Reshaping a minibinder for a DUF882 protein

A tryptophan in a loop was the most distinctive residue of the site on the target, a DUF882 domain-containing protein from Microcystis. Around it lay strands, a helix and further loops.

Target sequence: MRCSPIELAQIREEWGSAIVVTSWYRPPEVNRAVGGSSNSQHLYGRAVDIRPVNLATLFKFQAWLDKHWFGALGYGARRGFVHLDTRNGKGWRSGGEKGTRWNY

Starting binder, 68 residues: MSELQRVRLEFVKNSPDISPEDKKAMIRMIERGEDIIPVAFGGYFDESTGKISEEALEIFLKKFEENQ

Here is the predicted structure of the unmutated complex.
């Protein structure tokens, strides 16, 4: 399972306010493709860093994602984002055991 | 202004699910050169064009119909 545009749309809809993607995960082997490929491939198969447009809600947003995101999650709110990825094959409301959590 | 910036601006301006206040903030971010990708109700957009993919558009329309 990937962090797909469909999952991001579900997160946006349920959150109820605007969200932006601030970064995509790009492993070193993708460096060549970054020069010639669109960022849409990173969204389909990679991690994303996201935040609400209203930064006052960022810590609430992080806690809410932590509750419902079953993939890996990085607690990046102190740096202005939340990291999500699907390294364990799980994502939005997938159920079961949640993926790894870490601090920055 | 780059073509990518213009496409992102048009996506933000035309999104029906983004409040006027959030649109203003996102437009300012993009105009400042911040590399942000808007997430809108109705899903994914191709970063190179800023248009919603046909797959995401189909899902958006289905959800919209279900809520009518």
């Amino acid at each position: 399972m990937r962090c797909s545009p469909i999952e991001l749309a579900q997160i946006r809809e349920e959150w109820g306010s605007a969200i932006v993607v601030t970064s995509w995960y790009r492993p070193p082997e993708v460096n060549r493709a970054v020069g010639g490929s669109s960022n849409s491939q990173h969204l389909y198969g990679r991690a994303v860093d996201i935040r609400p447009v209203n930064l006052a809600t960022l810590f609430k947003f992080q806690a809410w994602l932590d509750k419902h995101w079953f993939g890996a999650l990085g607690y990046g709110a102190r740096r202005g984002f939340v990291h999500l990825d699907t390294r364990n094959g799980k994502g939005w409301r997938s159920g079961g055991e949640k993926g790894t959590r870490w601090n920055y | 202004m780059s073509e990518l910036q213009r496409v992102r601006l048009e996506f933000v301006k035309n999104s029906p699910d983004i409040s006027p206040e959030d649109k203003k903030a996102m437009i300012r971010m993009i105009e400042r050169g911040e590399d942000i990708i808007p997430v809108a109700f109705g899903g994914y957009f191709d970063e190179s064009t800023g248009k919603i993919s046909e797959e995401a558009l189909e899902i958006f329309l289905k959800k919209f119909e279900e809520n009518q």

Nothing here was measured at the bench: structures and binding outcomes alike were computed. Each round made substitutions in the best binder so far, called the template. The starting binder had no reliably modelled position on the target.

1. The binder received I18W in a loop and M29F in its second helix; neither original residue had an assignable contact. The pair lowered predicted affinity and was dropped. The variant's placement was also uncertain, so no contact could explain the loss.

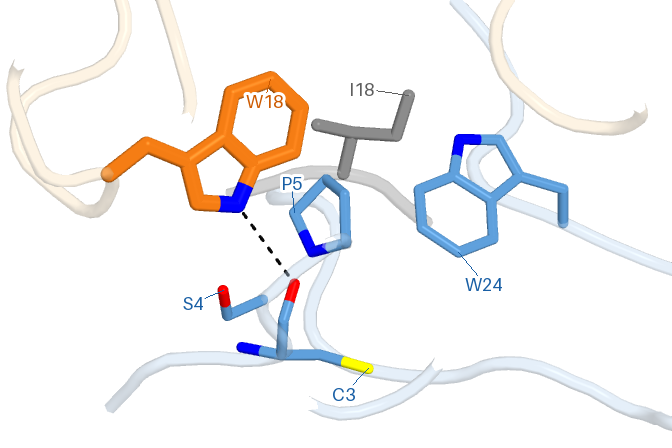
I18W near target P5 and W24, with the old binder overlaid on the new pose, the old side chain gray, the new one orange and target residues blue. The close-ups each come from a single predicted structure, whose polar contacts are dashed; only those that persist from model to model count as bonds in the text.

2. Next came I18Q and I36Y, at two binder loop positions with no known partners. Predicted binding showed a loss relative to the template, which was kept. Again no dependable complex emerged to suggest a reason.

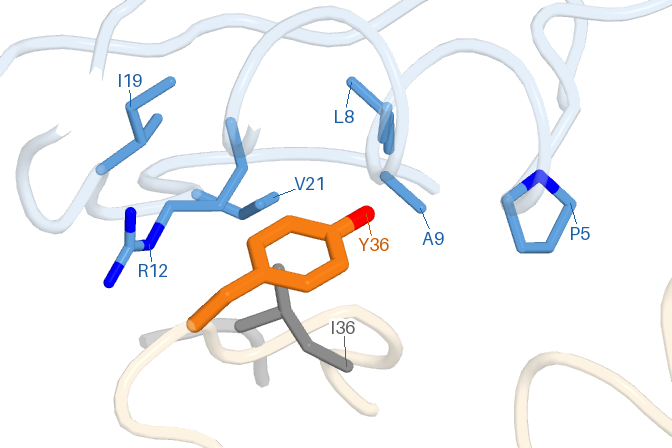
I36Y near target L8, I19 and V21, with the old binder overlaid on the new pose.

3. D22W in the binder's second helix and G43W in a loop replaced two more residues without assignable contacts. Predicted binding was impaired, and both were discarded. Two large aromatic side chains had not settled the binder's position.

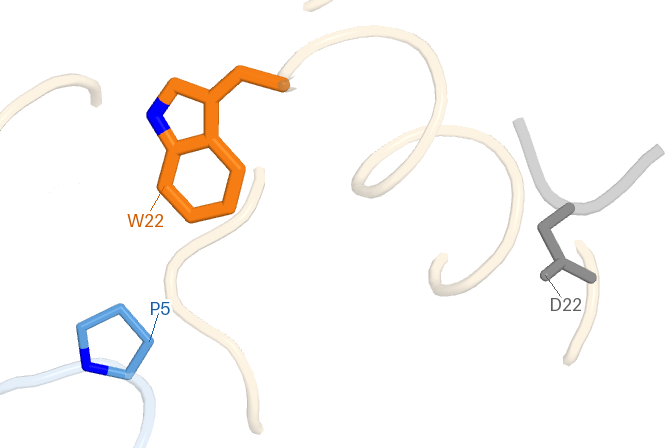
D22W near target P5, with the old binder overlaid on the new pose.

4. A40D, G42M and G43E changed three small binder loop residues, none with an established partner. The modelled complex suggested tighter binding, and this variant became the template. It had a credible pose, in which binder D40 formed a salt bridge with target R12, binder M42 lay against target L8, V21 and W24, and binder E43 grazed target P5. A flexible nonpolar side chain on a hydrophobic patch, with a charge pair nearby, plausibly anchored the loop, although the three contributions could not be separated.

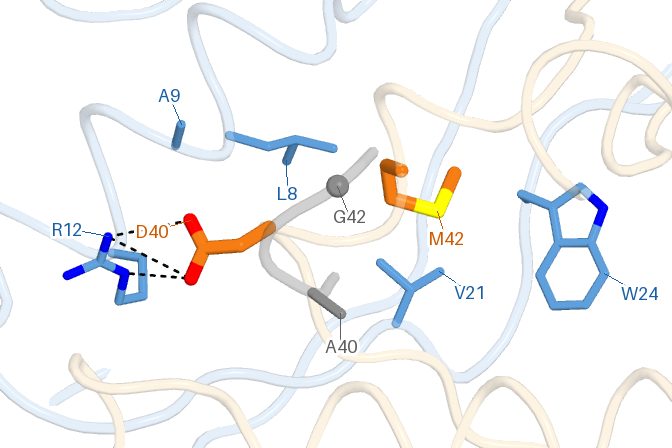
G42M and A40D with target L8, R12, V21 and W24, the old binder overlaid on the new pose.

5. D35A and M42H were made in the binder's loop, where D35 had skimmed target V21, T22 and W24, and M42 had covered target L8, V21 and W24. The variant was predicted to be a much looser partner and was rejected. Its position was no longer well defined. Histidine, more polar and less pliable than methionine, probably suited the hydrophobic patch poorly, but D35A may have contributed.

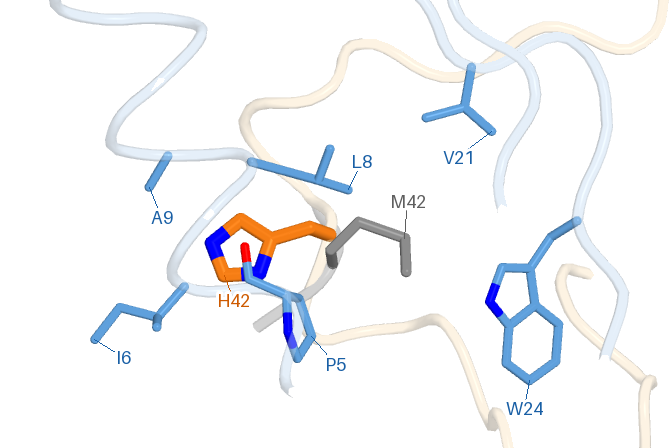
M42H with target P5, L8, V21 and W24.

6. I36V shortened a binder loop residue resting on target V20, while E47V replaced one that contacted target R2 and formed a salt bridge with it. Together they lowered predicted affinity, so the template stood. Binder V36 still met V20, and binder V47 touched target R2 and W24 without any charge pairing. Either the smaller side chain at 36 or the missing salt bridge could have mattered.

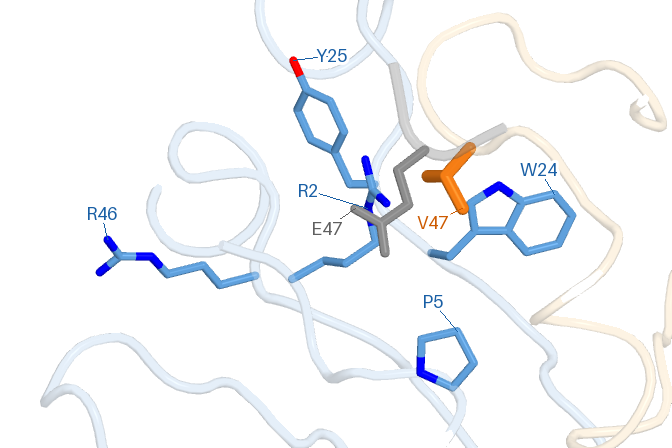
E47V with target R2, W24 and Y25.

7. D22N and D35S each removed a negative charge from the binder. Helical D22 had hydrogen-bonded to the backbone of target A18 and leaned on target A18 and V53; D35 had lightly touched target V21, T22 and W24. The computed result was a large loss, and neither substitution was kept. The variant could not be placed reliably. Asparagine is a weaker hydrogen-bond acceptor than aspartate, which might have undermined the hold on A18, though D35S remained a possible cause.

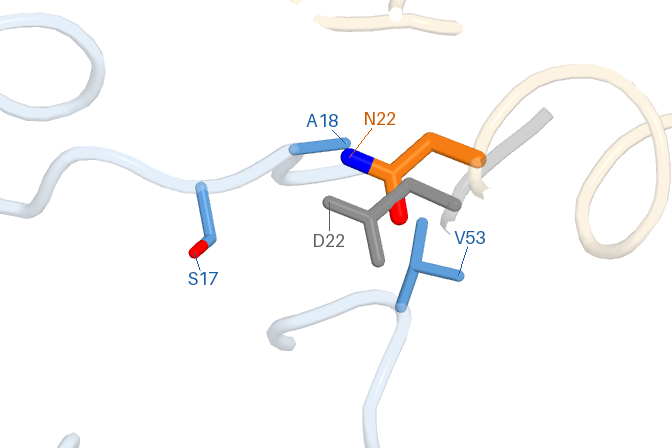
D22N with target S17, A18 and V53.

8. F45I and I52P altered binder loop positions: F45 had rested against target W24, while I52 had no persistent target contact. Predicted binding was greatly improved, and both entered the template. Binder I45 only brushed W24 and P52 made no lasting contact, but binder M26 now reached target A18 and binder E43 sat more fully against target P5. The benefit therefore seemed indirect, perhaps because a smaller side chain or a stiffer loop let the binder seat better.

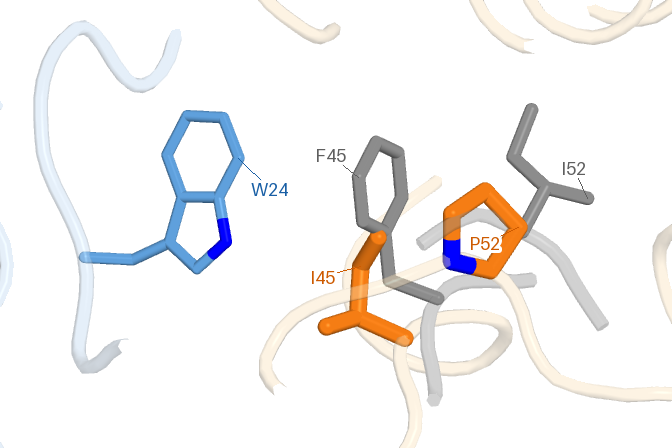
F45I and I52P with target W24.

9. I36V and E47P in the binder's loops were combined with L61I in its third helix. I36 had contacted target V20, E47 had paired with target R2, and L61 had no regular partner. The model suggested looser binding, and the template was unchanged. Binder V36 touched target V20 and T22, binder P47 met R2 without a salt bridge, and I61 still had no partner. As in round 6, a shorter residue 36 coincided with a lost charge pair, leaving the cause ambiguous.

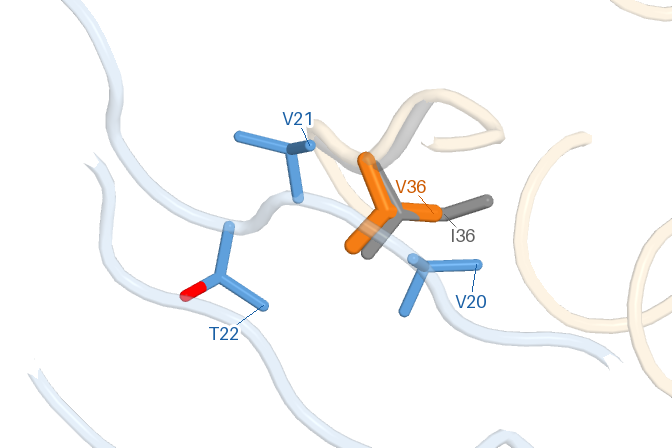
I36V with target V20, V21 and T22.

10. M29E and F60K put charges into the binder's second and third helices. M29 had lain against target V53, whereas F60 had no sustained target contact. The variant was predicted to be a far looser partner and was set aside. Binder E29 formed a salt bridge with target R51, but binder M26 lost target A18, and K60 made no stable contact. The new charge pair may have been a poor trade for nonpolar packing, and losing F60 may have disturbed the binder's own fold.

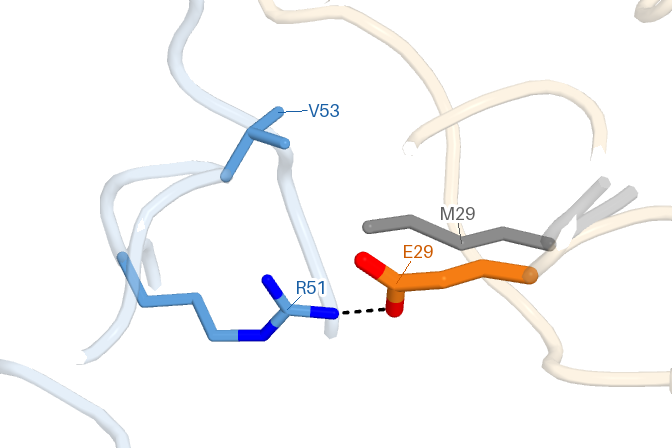
M29E with target R51 and V53.

11. E34L and V39R changed the binder's loop. E34 had just reached target R51; V39 had nestled among target L8, R12, I19, V20 and V21, with a backbone-to-backbone hydrogen bond to I19. The pair sharply lowered predicted affinity and was dropped. No trustworthy pose remained. V39R was the likelier cause, since it put a long, positive side chain into a largely hydrophobic spot beside the target's own arginine.

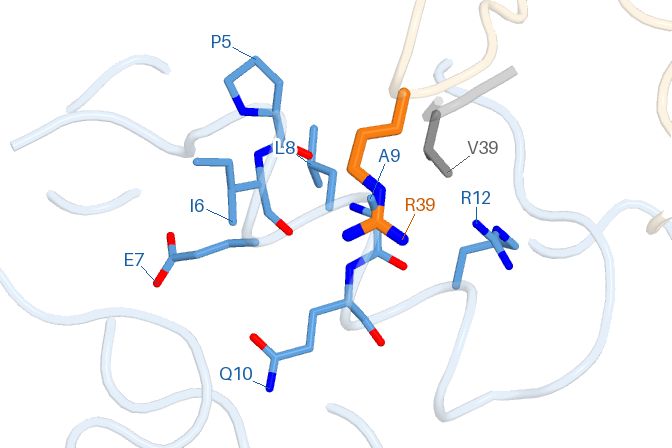
V39R near target L8, A9 and R12, with the variant overlaid on the earlier design's pose.

12. D35N and E47P replaced two acidic binder loop residues, one skimming target V21, T22 and W24, the other salt-bridged to target R2. Predicted binding showed a gain, and both were carried forward. Binder N35 settled against W24, P47 grazed target Y25 and Y44, and binder S48 gained a backbone hydrogen bond to Y25. A neutral amide may have suited the tryptophan better than a charge did, and proline may have reshaped the loop. The R2 salt bridge was dispensable here, which cast more suspicion on I36V in rounds 6 and 9.

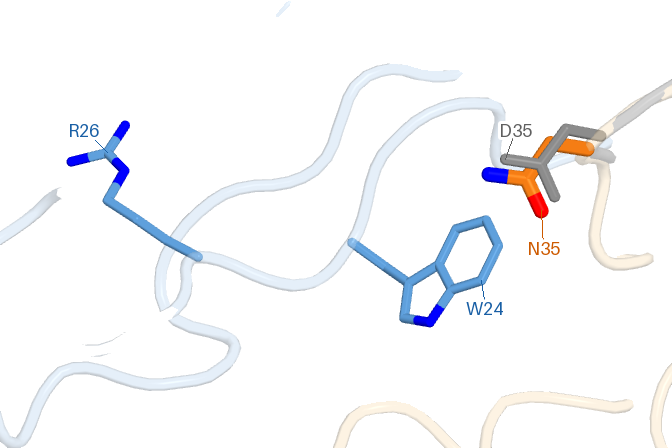
D35N with target W24 and R26.

13. The binder received D22K, I36V and I37M. D22 had contacted target A18 and V53 and hydrogen-bonded to the A18 backbone, I36 had met target V20, and loop residue I37 had touched target W24 while pairing backbones with target V21. Predicted binding was severely impaired, and the template stayed. The binder's placement became uncertain. Lysine cannot accept a hydrogen bond as aspartate does, and methionine favors strand-like geometry less than isoleucine, so several contacts may have weakened at once.

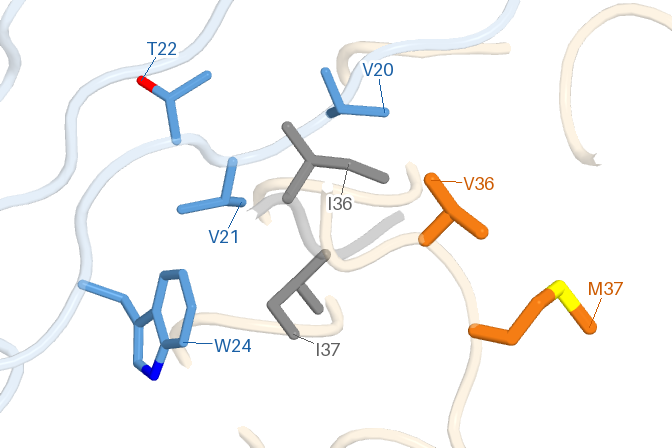
I37M and I36V near target V20, V21 and W24, with the variant overlaid on the earlier design's pose.

14. I37V and S48I changed binder loop residues with backbone hydrogen bonds to target V21 and Y25, respectively; I37 had also rested on target W24. The modelled complex indicated looser binding, and neither was adopted. Binder V37 kept its hydrogen bond and touched V21 and W24, but binder I48 lost the bond to Y25 and merely grazed target Y44. Binder N35 also lost W24, and binder M42 lost target P5, suggesting that the loop had shifted.

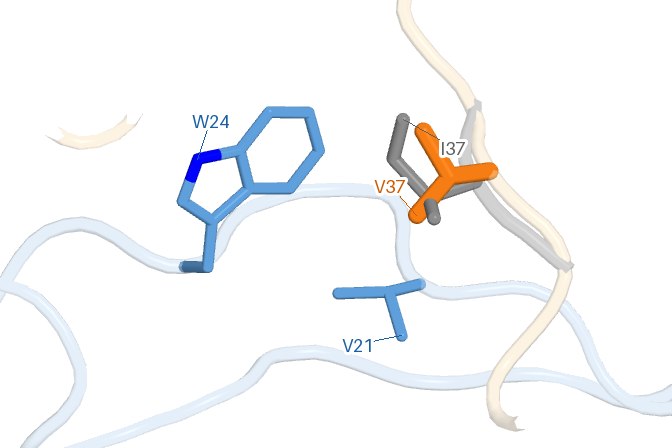
I37V with target V21 and W24.

15. D17T, M29E and S48I were made together. Binder loop residue D17 had brushed target R12, helical M29 now only skimmed target R51, and S48 had hydrogen-bonded to target Y25. The variant was predicted to be a looser partner, so the template remained. Binder T17 lay against R12 and E29 formed a salt bridge with R51, but I48 had no lasting contact and binder M26 again lost target A18. These losses echoed rounds 10 and 14 and apparently outweighed the additions.

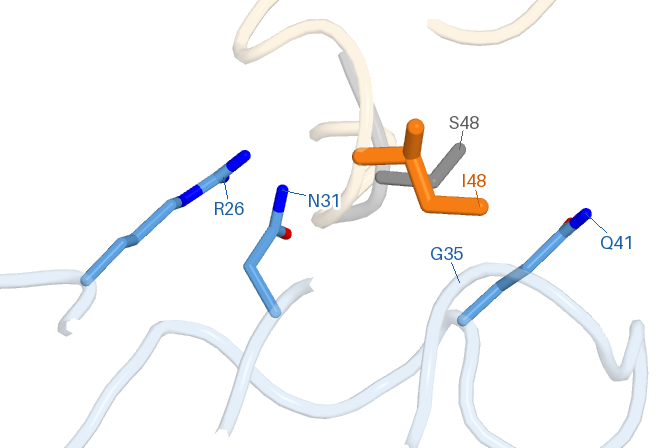
S48I near target R26, N31 and Q41, with the old binder overlaid on the new pose.

16. A25E and M26Q in the binder's second helix accompanied I36S in its loop. A25 had grazed target V53, M26 had spanned target A18, V20 and V53, and I36 had rested on V20. The three greatly lowered predicted affinity and were rejected. The model could no longer place the binder with confidence. All three put polar groups against a nonpolar surface, where giving up water probably brought little in return.

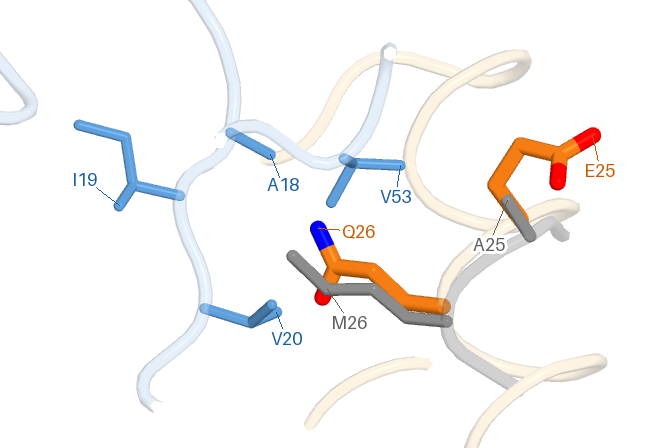
M26Q and A25E near target A18, V20 and V53, with the variant overlaid on the earlier design's pose.

The best design overall came from round 12 and carried D35N, A40D, G42M, G43E, F45I, E47P and I52P. It had a confidently modelled interface and was predicted to bind far better than the starting binder.

Final binder: MSELQRVRLEFVKNSPDISPEDKKAMIRMIERGENIIPVDFMEYIDPSTGKPSEEALEIFLKKFEENQ

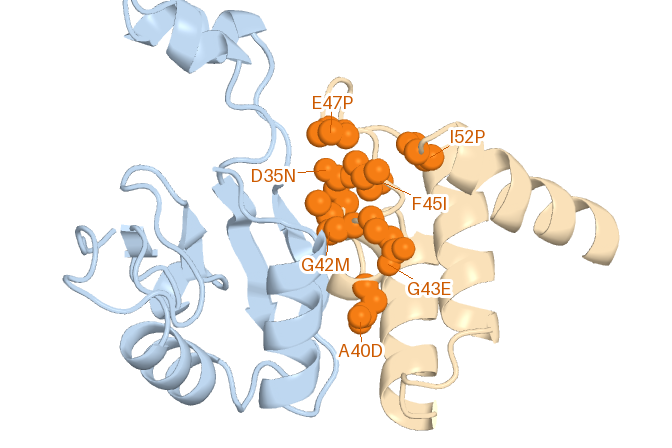
The whole final complex, with the target pale blue, the binder pale orange and side chains that differ from the start as orange spheres.

The predictions favored a binder loop running along the target's strand, with backbone hydrogen bonds from binder I37 to target V21 and from binder V39 to target I19. Nonpolar side chains carried much of the interface: a compact valine at 39, methionine at 42 against target P5, L8, V21 and W24, isoleucines at 36 and 37, and methionine at 26 over target A18, V20 and V53.

Polar contacts framed this core. The favored binder had aspartate at 22 bonding to the target A18 backbone, aspartate at 40 pairing with target R12, neutral N35 against target W24, and E43 against target P5. Binder S48 and G50 made backbone hydrogen bonds to target Y25 and W24, in a stretch where I45, P47 and P52 may have helped set the shape.

The predictions disfavored variants with polar or charged side chains at binder positions 26, 39 or 42, a shorter residue at 36, a replacement for D22, isoleucine at 48, or glutamate at 29 despite its salt bridge. Because substitutions were always made in groups, each of these preferences remained an inference.